# Fitting a nanobody to MazF

A surface that mixes aromatic rings, small hydrophobic side chains and charged groups poses a chemical problem: a binder must cover the oily parts without stranding polar atoms away from water. The surface here belongs to MazF, the toxin of a MazE/MazF pair from Euryarchaeota, and the binder is a nanobody. All structures and binding outcomes below are computed predictions, with nothing measured in the laboratory.

Target sequence: MTRGDIWLVDLTDAKGHEQRGTRPAIVVGGANGLTLVVPLTSTMSSARFSHTCIISPTRHNGLDVDSVALVFQIVALDRARFRHRIGAVGEPHRLAIVALIRDLLGLD

Starting nanobody: EVQLVESGGGLVQPGGSLRLSCAASGFTFSKSVMSWVRQAPGKGLEWIGRIYRSGITQYNPSLKSLVTISRDNSKNTLYLQMNSLRAEDTATYYCAREELVLESLVILEGKMKIYWGQGTTVTVSS

Co-folded model of the target and the binder:
């Protein structure tokens, strides 16, 4: 797994939310056997939220529809949750996501 | 106390341009996420766009070609440049500070707290 890769990941939890199941996520880092990801949603109204980034399908990213990267939902996942790689984000989106992460953490 | 004061509104002809300003005080402007929102008469709020502390901008796709958001951290001022104005752009324009307040790091839950200005009115008419 490399930074910028998009993988299908399993986010199954036992609560009554509709945001469960498998979804694409962007790999942004990792340590100690955990991989840090930004999940994607096809719910485009999420783009109104702070710390989000619209990512359209490209030849190389494996997305079928316009998606929103939910940077504010950054999460560390065990490798067992990673199903398969579907592609990678291009450099402009990767740099934008990193800048949004820095902003989220209050880094200059 | 957060204060946001918009200015630069007024009457403009169709096809014209206008730059709105928002003077900010009571917080560290250079570390803030700022946005513009508008409300046409009789309509709901319409988000225009947002600028992050890094300078990255995000726009409502329907307005992306018509507007530019910028900031001048040395003057604690947020700007909205609007071009090719149409009658449908007649609205009250609001400056806003968006603050993400994390309520839980365990379930990654947070809320947006929004601080509003009082607005400046733009009328696009012949």
């Amino acid at each position: 797994m490399t930074r910028g890769d998009i993988w299908l990941v399993d986010l199954t939890d036992a609560k009554g939310h509709e945001q469960r199941g498998t979804r694409p996520a962007i790999v942004v880092g990792g340590a100690n056997g955990l991989t840090l990801v930004v999940p994607l949603t096809s719910t485009m109204s999420s783009a109104r939220f702070s710390h989000t980034c619209i990512i359209s399908p490209t030849r190389h990213n494996g997305l079928d529809v316009d998606s929103v990267a939910l940077v504010f939902q950054i999460v560390a996942l065990d490798r067992a949750r990673f199903r398969h790689r579907i592609g990678a984000v291009g450099e402009p989106h990767r740099l934008a996501i990193v800048a949004l992460i820095r902003d989220l953490l209050g880094l200059d | 106390e957060v204060q946001l004061v918009e200015s630069g509104g007024g009457l403009v002809q169709p096809g014209g341009s206008l730059r709105l300003s928002c003077a900010a005080s009571g917080f560290t402007f250079s570390k803030s996420v700022m946005s513009w929102v508008r409300q046409a008469p009789g309509k709901g709020l319409e988000w225009i766009g947002r600028i992050y502390r890094s300078g990255i901008t995000q726009y409502n796709p329907s307005l992306k070609s018509l507007v530019t958001i910028s900031r001048d951290n040395s003057k604690n001022t947020l700007y909205l440049q609007m071009n090719s104005l149409r009658a449908e752009d007649t609205a009250t324009y609001y400056c806003a500070r968006e603050e993400l307040v994390l309520e839980s790091l365990v379930i990654l839950e947070g809320k947006m707290k929004i601080y509003w200005g009082q607005g400046t009115t733009v009328t696009v008419s012949s």

Numbering runs sequentially along each chain, without an antibody scheme. Each candidate makes swaps in the parent, the best nanobody so far, within the binding loops CDR1, CDR2 and CDR3. The starting design has no reliable placement on the target.

## The CDR2 and CDR3 loops

What does Tyr52→Leu/Arg53→His do in CDR2?

Prediction: The calculation disfavors it, and the parent stays. The swaps remove a phenol ring and a long, positively charged side chain. Neither design can be placed with confidence, so no contact explains the decline.

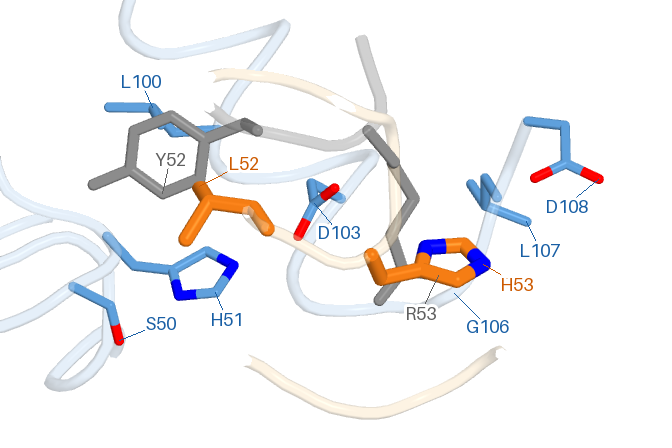
Tyr52→Leu/Arg53→His near target His51, Leu100 and Asp103, with old side chains gray, new ones orange and target residues blue. The close-ups each come from a single predicted structure, whose polar contacts are dashed; the text follows the consensus of the predictions, so the two can differ.

How does Arg50→Gly/Leu108→Tyr fare?

Prediction: This candidate is a poorer predicted binder and is dropped. CDR2 loses a charged side chain while CDR3 gains a ring, but the binding geometry remains uncertain and neither swap can be singled out.

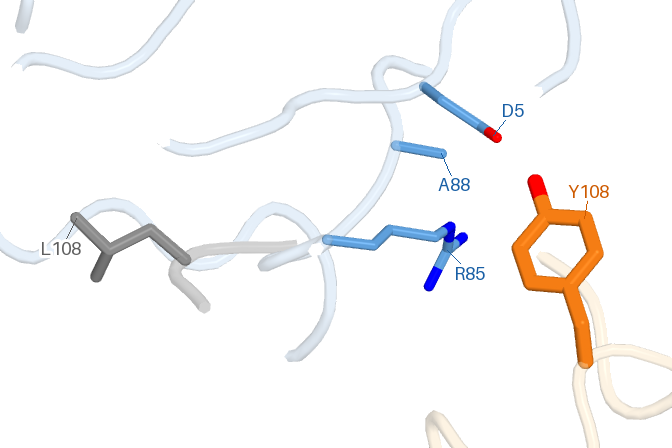
Leu108→Tyr with target Asp5, Arg85 and Ala88, the old binder overlaid on the new pose.

What follows from Val106→Asn/Ile107→Gly in CDR3?

Prediction: The pair is predicted to strengthen binding, and the candidate becomes the parent. The nanobody now takes a defined position, although neither new residue keeps a contact with MazF. Asparagine and glycine tolerate turn conformations that β-branched valine and isoleucine resist, so the benefit may come through loop shape.

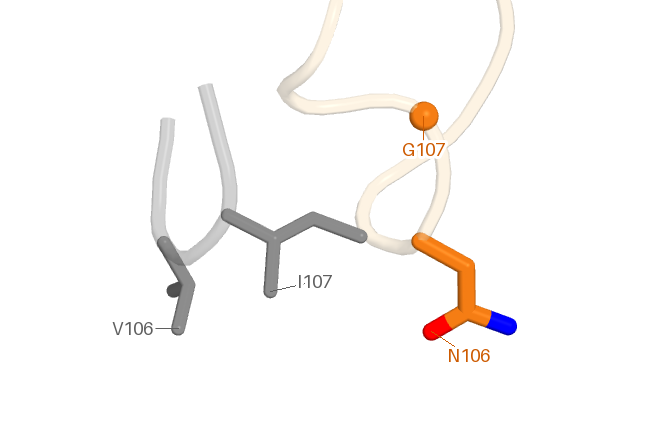
Val106→Asn/Ile107→Gly, the old binder overlaid on the new pose, with no target residue near enough to draw.

How does the calculation treat Arg53→Tyr/Tyr59→Phe in CDR2?

Prediction: It strongly disfavors the pair, which is discarded. In the parent, Arg53 lies against target Asp103 and forms salt bridges with it and target Asp108, while binder Tyr59 has no lasting contact. The candidate can no longer be placed reliably. Losing a positive charge beside these acids is the likelier cause, though the swaps are not tested separately.

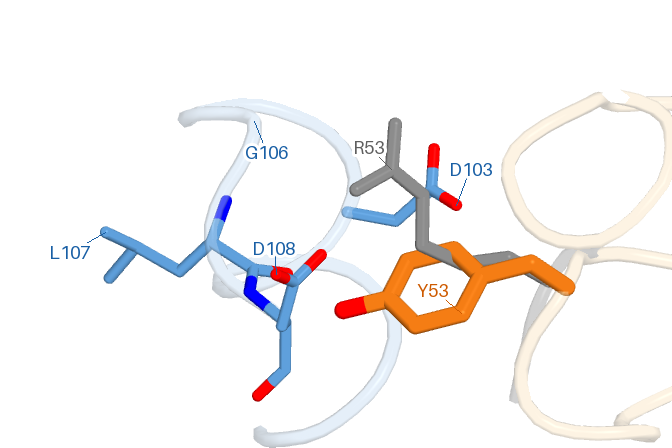
Arg53→Tyr overlaid on the earlier pose, near target Asp103, Gly106 and Asp108.

Does Thr57→Leu/Met112→Gln make a difference?

Prediction: Predicted binding is essentially unchanged, and the parent is retained. Position 57 in CDR2 has no steady partner with either side chain, and position 112 in CDR3 only grazes target Ser50 in both designs. Binder Ile56 loses its packing on target Ala96, with no evident net cost.

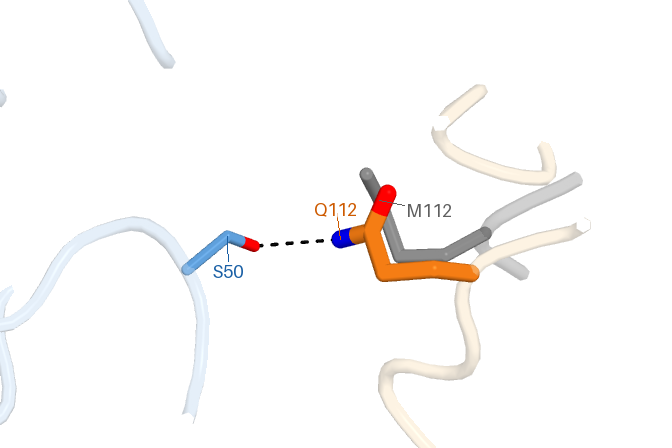
Met112→Gln beside target Ser50.

## The target's helix and aromatic loops

What comes of Ile56→Phe/Ser104→Gly/Gly110→Ala/Met112→Gln?

Prediction: This is a far better predicted binder, and all four swaps pass into the new parent. In CDR2, Ile56 rests on Ala96 and Ala99 of a target helix, and the broader Phe56 extends that cover to target Leu100. In CDR3, Ala110 packs against target Phe72, where glycine has no steady contact. Gln112 lies against target Phe49, whereas methionine only brushes target Ser50. Position 104 stays out of contact.

The nanobody also shifts. Its Gln58 trades hydrogen bonds to the backbone of target Ala47 and Phe49 for the backbone of target Thr52, and its Trp47 leaves target Arg48. Fuller coverage of nonpolar surface plausibly explains the gain, but no single swap can claim it.

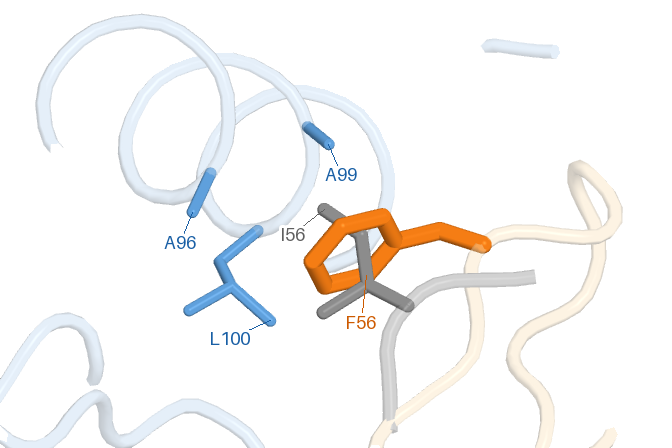
Ile56→Phe with target Ala96, Ala99 and Leu100.

What is the effect of Val33→Tyr/Leu108→Gly?

Prediction: The swaps are predicted to weaken binding greatly and are not kept. In CDR1, Val33 lightly touches target Ser50, His51 and Asp103, while tyrosine packs on that serine and histidine and hydrogen-bonds to the serine. Gly108 gives up leucine's contact with target His17. The pose moves, taking Phe56 off target Ala99 and Gln112 off target Phe49. New contacts at one position can evidently accompany a poorer overall fit.

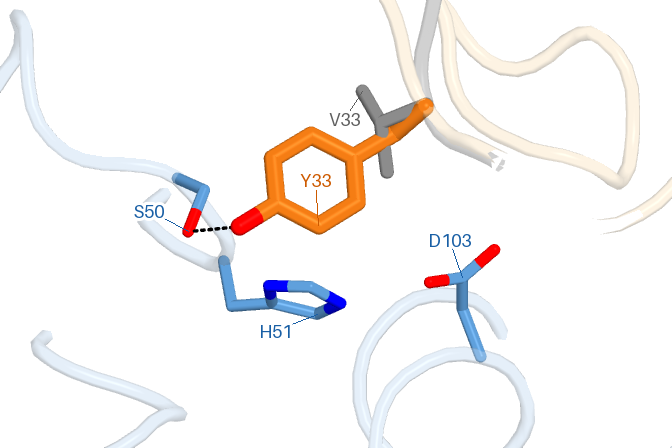
Val33→Tyr with target Ser50, His51 and Asp103.

How does Phe56→Tyr/Leu100→Asp compare with the parent?

Prediction: It is a much poorer predicted binder, so the parent stands. Tyr56 keeps target Ala96 and Leu100 but loses target Ala99. The binder's own Leu100, in CDR3, packs against target Phe72, whereas aspartate merely skims target His51. The pose shifts and Gln112 leaves target Phe49. Both swaps bring polar groups to nonpolar contacts, and shedding water from the aspartate may be especially costly.

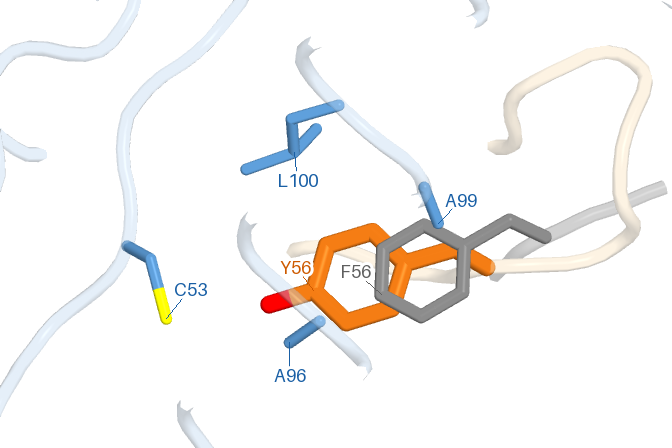
Phe56→Tyr with target Cys53, Ala96, Ala99 and Leu100.

What happens with Arg53→Val/Ser54→Thr/Leu100→Tyr/Glu103→Asp?

Prediction: The calculation heavily disfavors this candidate, and it is set aside. The parent's Arg53 makes a salt bridge and a backbone hydrogen bond with target Asp103, and also bonds to the backbone of target Gly106. Binder Leu100 rests on target Phe72, Ser54 grazes target Asp108, and binder Glu103 has no steady partner. The candidate has no dependable pose. The swaps at 53 and 100 are the natural suspects, since they alter established contacts.

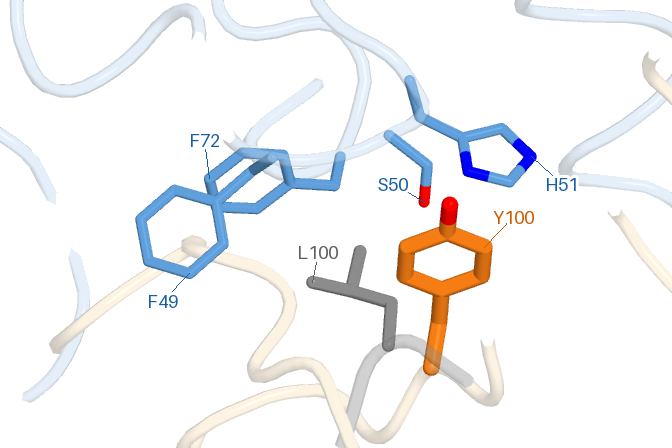
Leu100→Tyr overlaid on the earlier pose, near target Phe49, His51 and Phe72.

Where does Leu105→Val/Asn106→Val leave the design?

Prediction: The calculation finds it about level with the parent, which stays. Position 105 is out of contact either way, and Val106 loses asparagine's faint touch on target Phe72 and Gln73. The salt bridge from Arg53 to target Asp103 also disappears, suggesting that arginine offers more than charge. Since valine can return to 106, asparagine seems dispensable in this background.

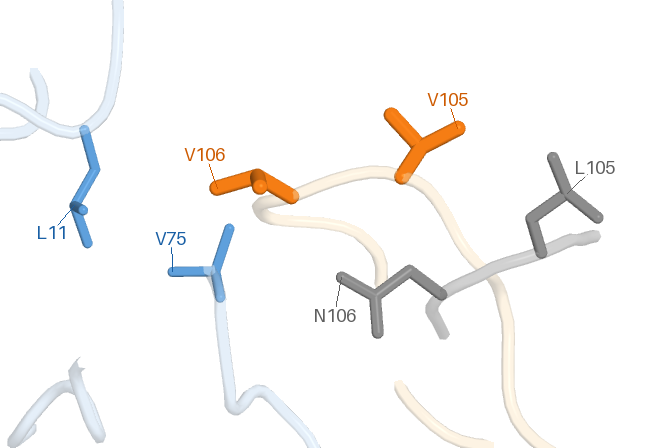
Leu105→Val/Asn106→Val with target Leu11 and Val75, the old binder overlaid on the new pose.

What results from Val33→Tyr/Phe56→Met/Asn106→Trp/Ala110→Trp?

Prediction: Binding is predicted to weaken sharply, and the swaps are dropped. Tyr33 packs on target His51 and hydrogen-bonds to target Asp103, but Met56 loses target Ala96. Neither tryptophan finds a steady partner, so position 110 no longer covers target Phe72. As the pose shifts, binder Tyr52 leaves target Asp103 and Arg53 loses its bond to target Gly106. The added bulk may keep the loops from seating as before.

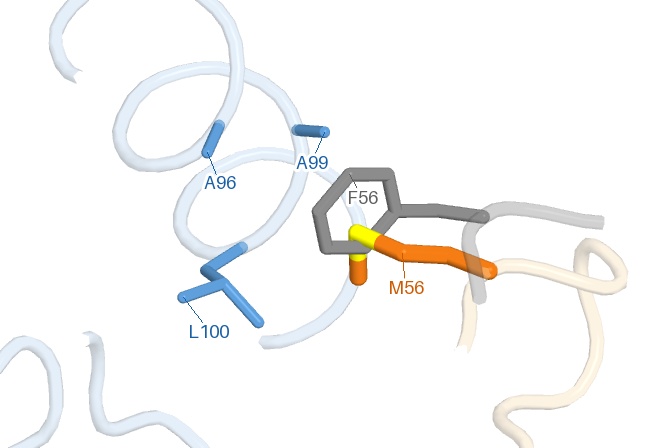
Phe56→Met with target Ala96, Ala99 and Leu100.

How does Ala110→Val/Gln112→Met perform in CDR3?

Prediction: It is a far poorer predicted binder and does not replace the parent. Valine still packs on target Phe72, but methionine lies on target Ser50 instead of target Phe49, and binder Arg50 gains a bond to that phenylalanine's backbone. These modest changes do not readily explain so large a drop. Met112→Gln is part of an earlier neutral pair, so either valine is too bulky here or glutamine matters only in the newer setting.

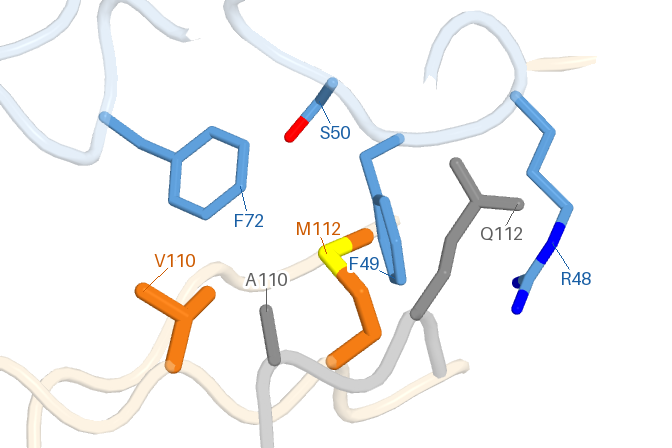
Ala110→Val/Gln112→Met with target Phe49, Ser50 and Phe72.

What does the calculation make of Phe56→Pro/Leu100→His/Asn106→Trp/Leu108→Ser?

Prediction: The set is strongly disfavored, and the parent remains. It replaces the side chains that cover the target helix, target Phe72 and target His17, and no trustworthy pose survives. Proline also restricts the backbone, while histidine and serine are more polar than leucine, so several causes are possible.

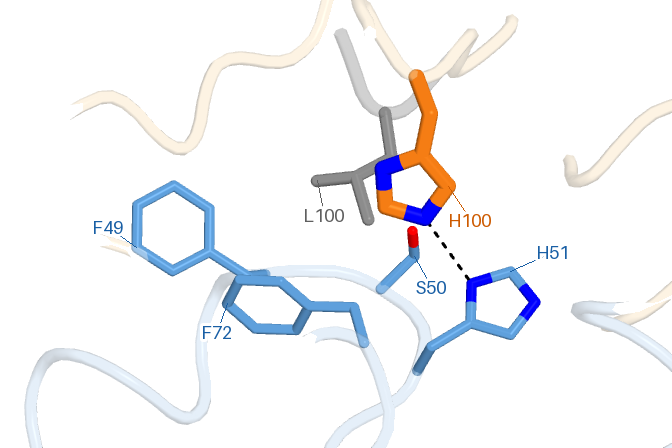
Leu100→His with target Phe49, His51 and Phe72.

## The target's exposed backbone and charged loop

What is the outcome of Arg50→Thr/Gln58→Asn/Glu103→His/Lys111→Trp?

Prediction: These swaps are predicted to weaken binding severely and are rejected. In the parent, Arg50 hydrogen-bonds to the backbone of target Arg48 and leans on target Ser50, while Gln58 bonds to the backbone of target Thr52. Binder Glu103 and Lys111 make little or no contact. The shorter threonine and asparagine may fall short of the target backbone, but the candidate's placement is too uncertain to confirm this.

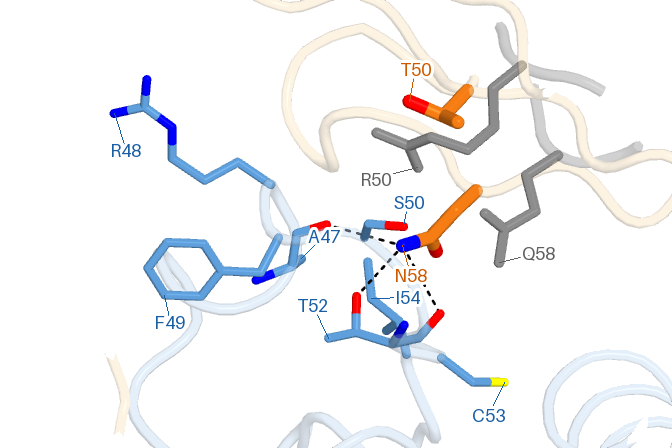
Arg50→Thr/Gln58→Asn with target Arg48, Ser50 and Thr52.

How does predicted binding respond to Leu108→Asp/Lys111→Ser?

Prediction: It hardly moves, and the parent is kept. Leucine's packing on target His17 fades to a light touch with aspartate, and Ser111 grazes target Phe49 just as lysine does. These CDR3 positions appear tolerant, which hints that earlier candidates lacking Leu108 suffer for reasons beyond that lost contact.

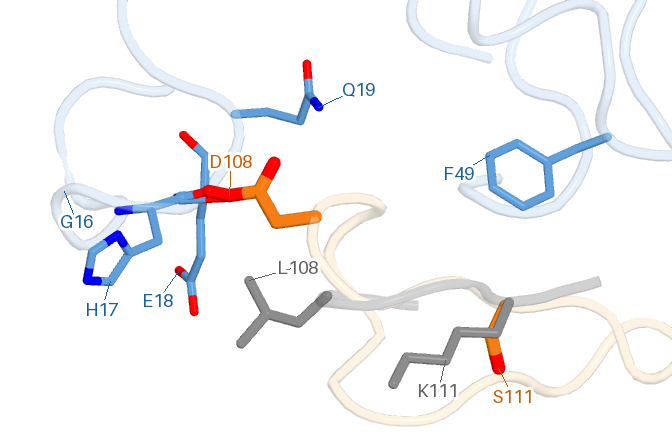
Leu108→Asp/Lys111→Ser with target His17, Glu18 and Phe49.

What does Glu103→Arg/Leu105→Ile do in CDR3?

Prediction: The calculation favors it, and it becomes the parent. Ile105 packs against target Lys15, where leucine has no steady contact. Binder Leu108 gains packing on target Glu18, and Gln112 on target Ser50. Arg103, like the glutamate it replaces, has no lasting partner, so any contribution may come through loop shape or longer-range electrostatics. The two swaps cannot be separated.

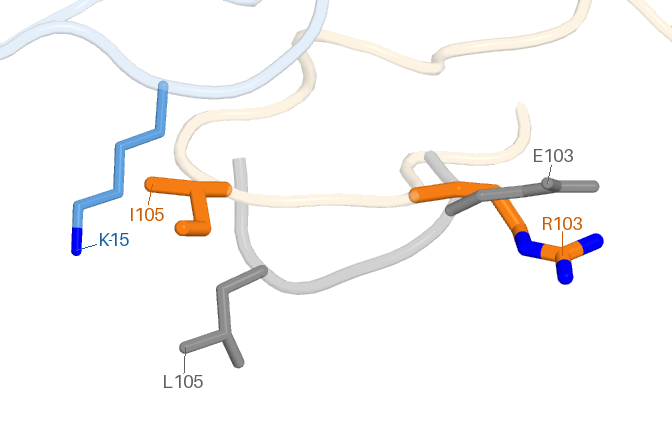
Glu103→Arg/Leu105→Ile with target Lys15, the old binder overlaid on the new pose.

How does Arg50→Lys/Gln58→Tyr/Leu100→Phe/Leu108→Gly fare?

Prediction: The candidate is a much poorer predicted binder, and the parent stays. The swaps replace Arg50 and Gln58, which bond to the target backbone, along with Leu100, now nestled against target Phe49, His51 and Phe72, and Leu108, on target Glu18. No reliable pose emerges. Lysine keeps the charge and phenylalanine the oily character, so shape may matter, though the other swaps could equally be responsible.

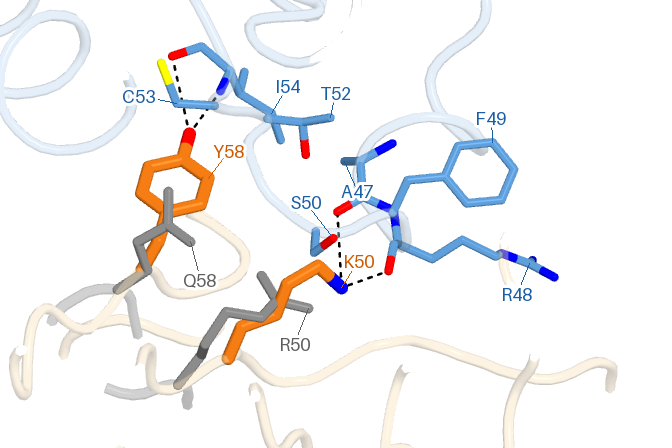
Arg50→Lys/Gln58→Tyr with target Arg48, Ser50 and Thr52.

## The whole interface

The best design carries Ile56→Phe/Glu103→Arg/Ser104→Gly/Leu105→Ile/Val106→Asn/Ile107→Gly/Gly110→Ala/Met112→Gln. It is a far better predicted binder than the start, with a confidently modelled interface.

Final nanobody: EVQLVESGGGLVQPGGSLRLSCAASGFTFSKSVMSWVRQAPGKGLEWIGRIYRSGFTQYNPSLKSLVTISRDNSKNTLYLQMNSLRAEDTATYYCAREELVLRGINGLEAKQKIYWGQGTTVTVSS

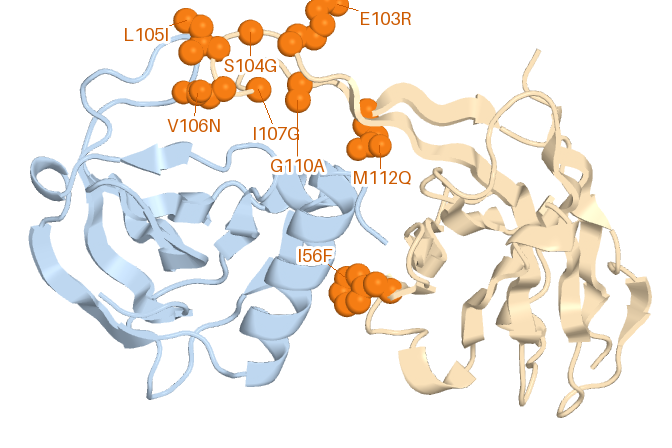
The final complex, with the target pale blue, the binder pale orange and side chains that differ from the start as orange spheres.

In CDR2, the predictions favor aromatic packing flanked by long hydrogen-bonding side chains. Phe56 covers target Ala96, Ala99 and Leu100, and Tyr52 spans from target Ser50 and His51 to the same helix. Arg50, Arg53 and Gln58 bond to the target backbone at Arg48, Gly106 and Thr52, respectively, with Arg53 also engaging target Asp103.

In CDR3, they favor modest aliphatic side chains against the target's rings: binder Leu100, Leu102 and Ala110 all meet target Phe72. Gln112 adds packing on target Phe49 and hydrogen bonds to target Ser50, while Ile105 reaches target Lys15. Glycines at 104 and 107 may help the loop settle.

The calculation disfavors candidates that put tyrosine at binder position 33, enlarge Ala110, make Leu100 charged or aromatic, or replace Arg50, Tyr52, Arg53, Phe56 or Gln58. Each of those swaps comes with others, so these cautions are inferences from combinations. Binder positions 57, 108 and 111 appear to leave more room for variation.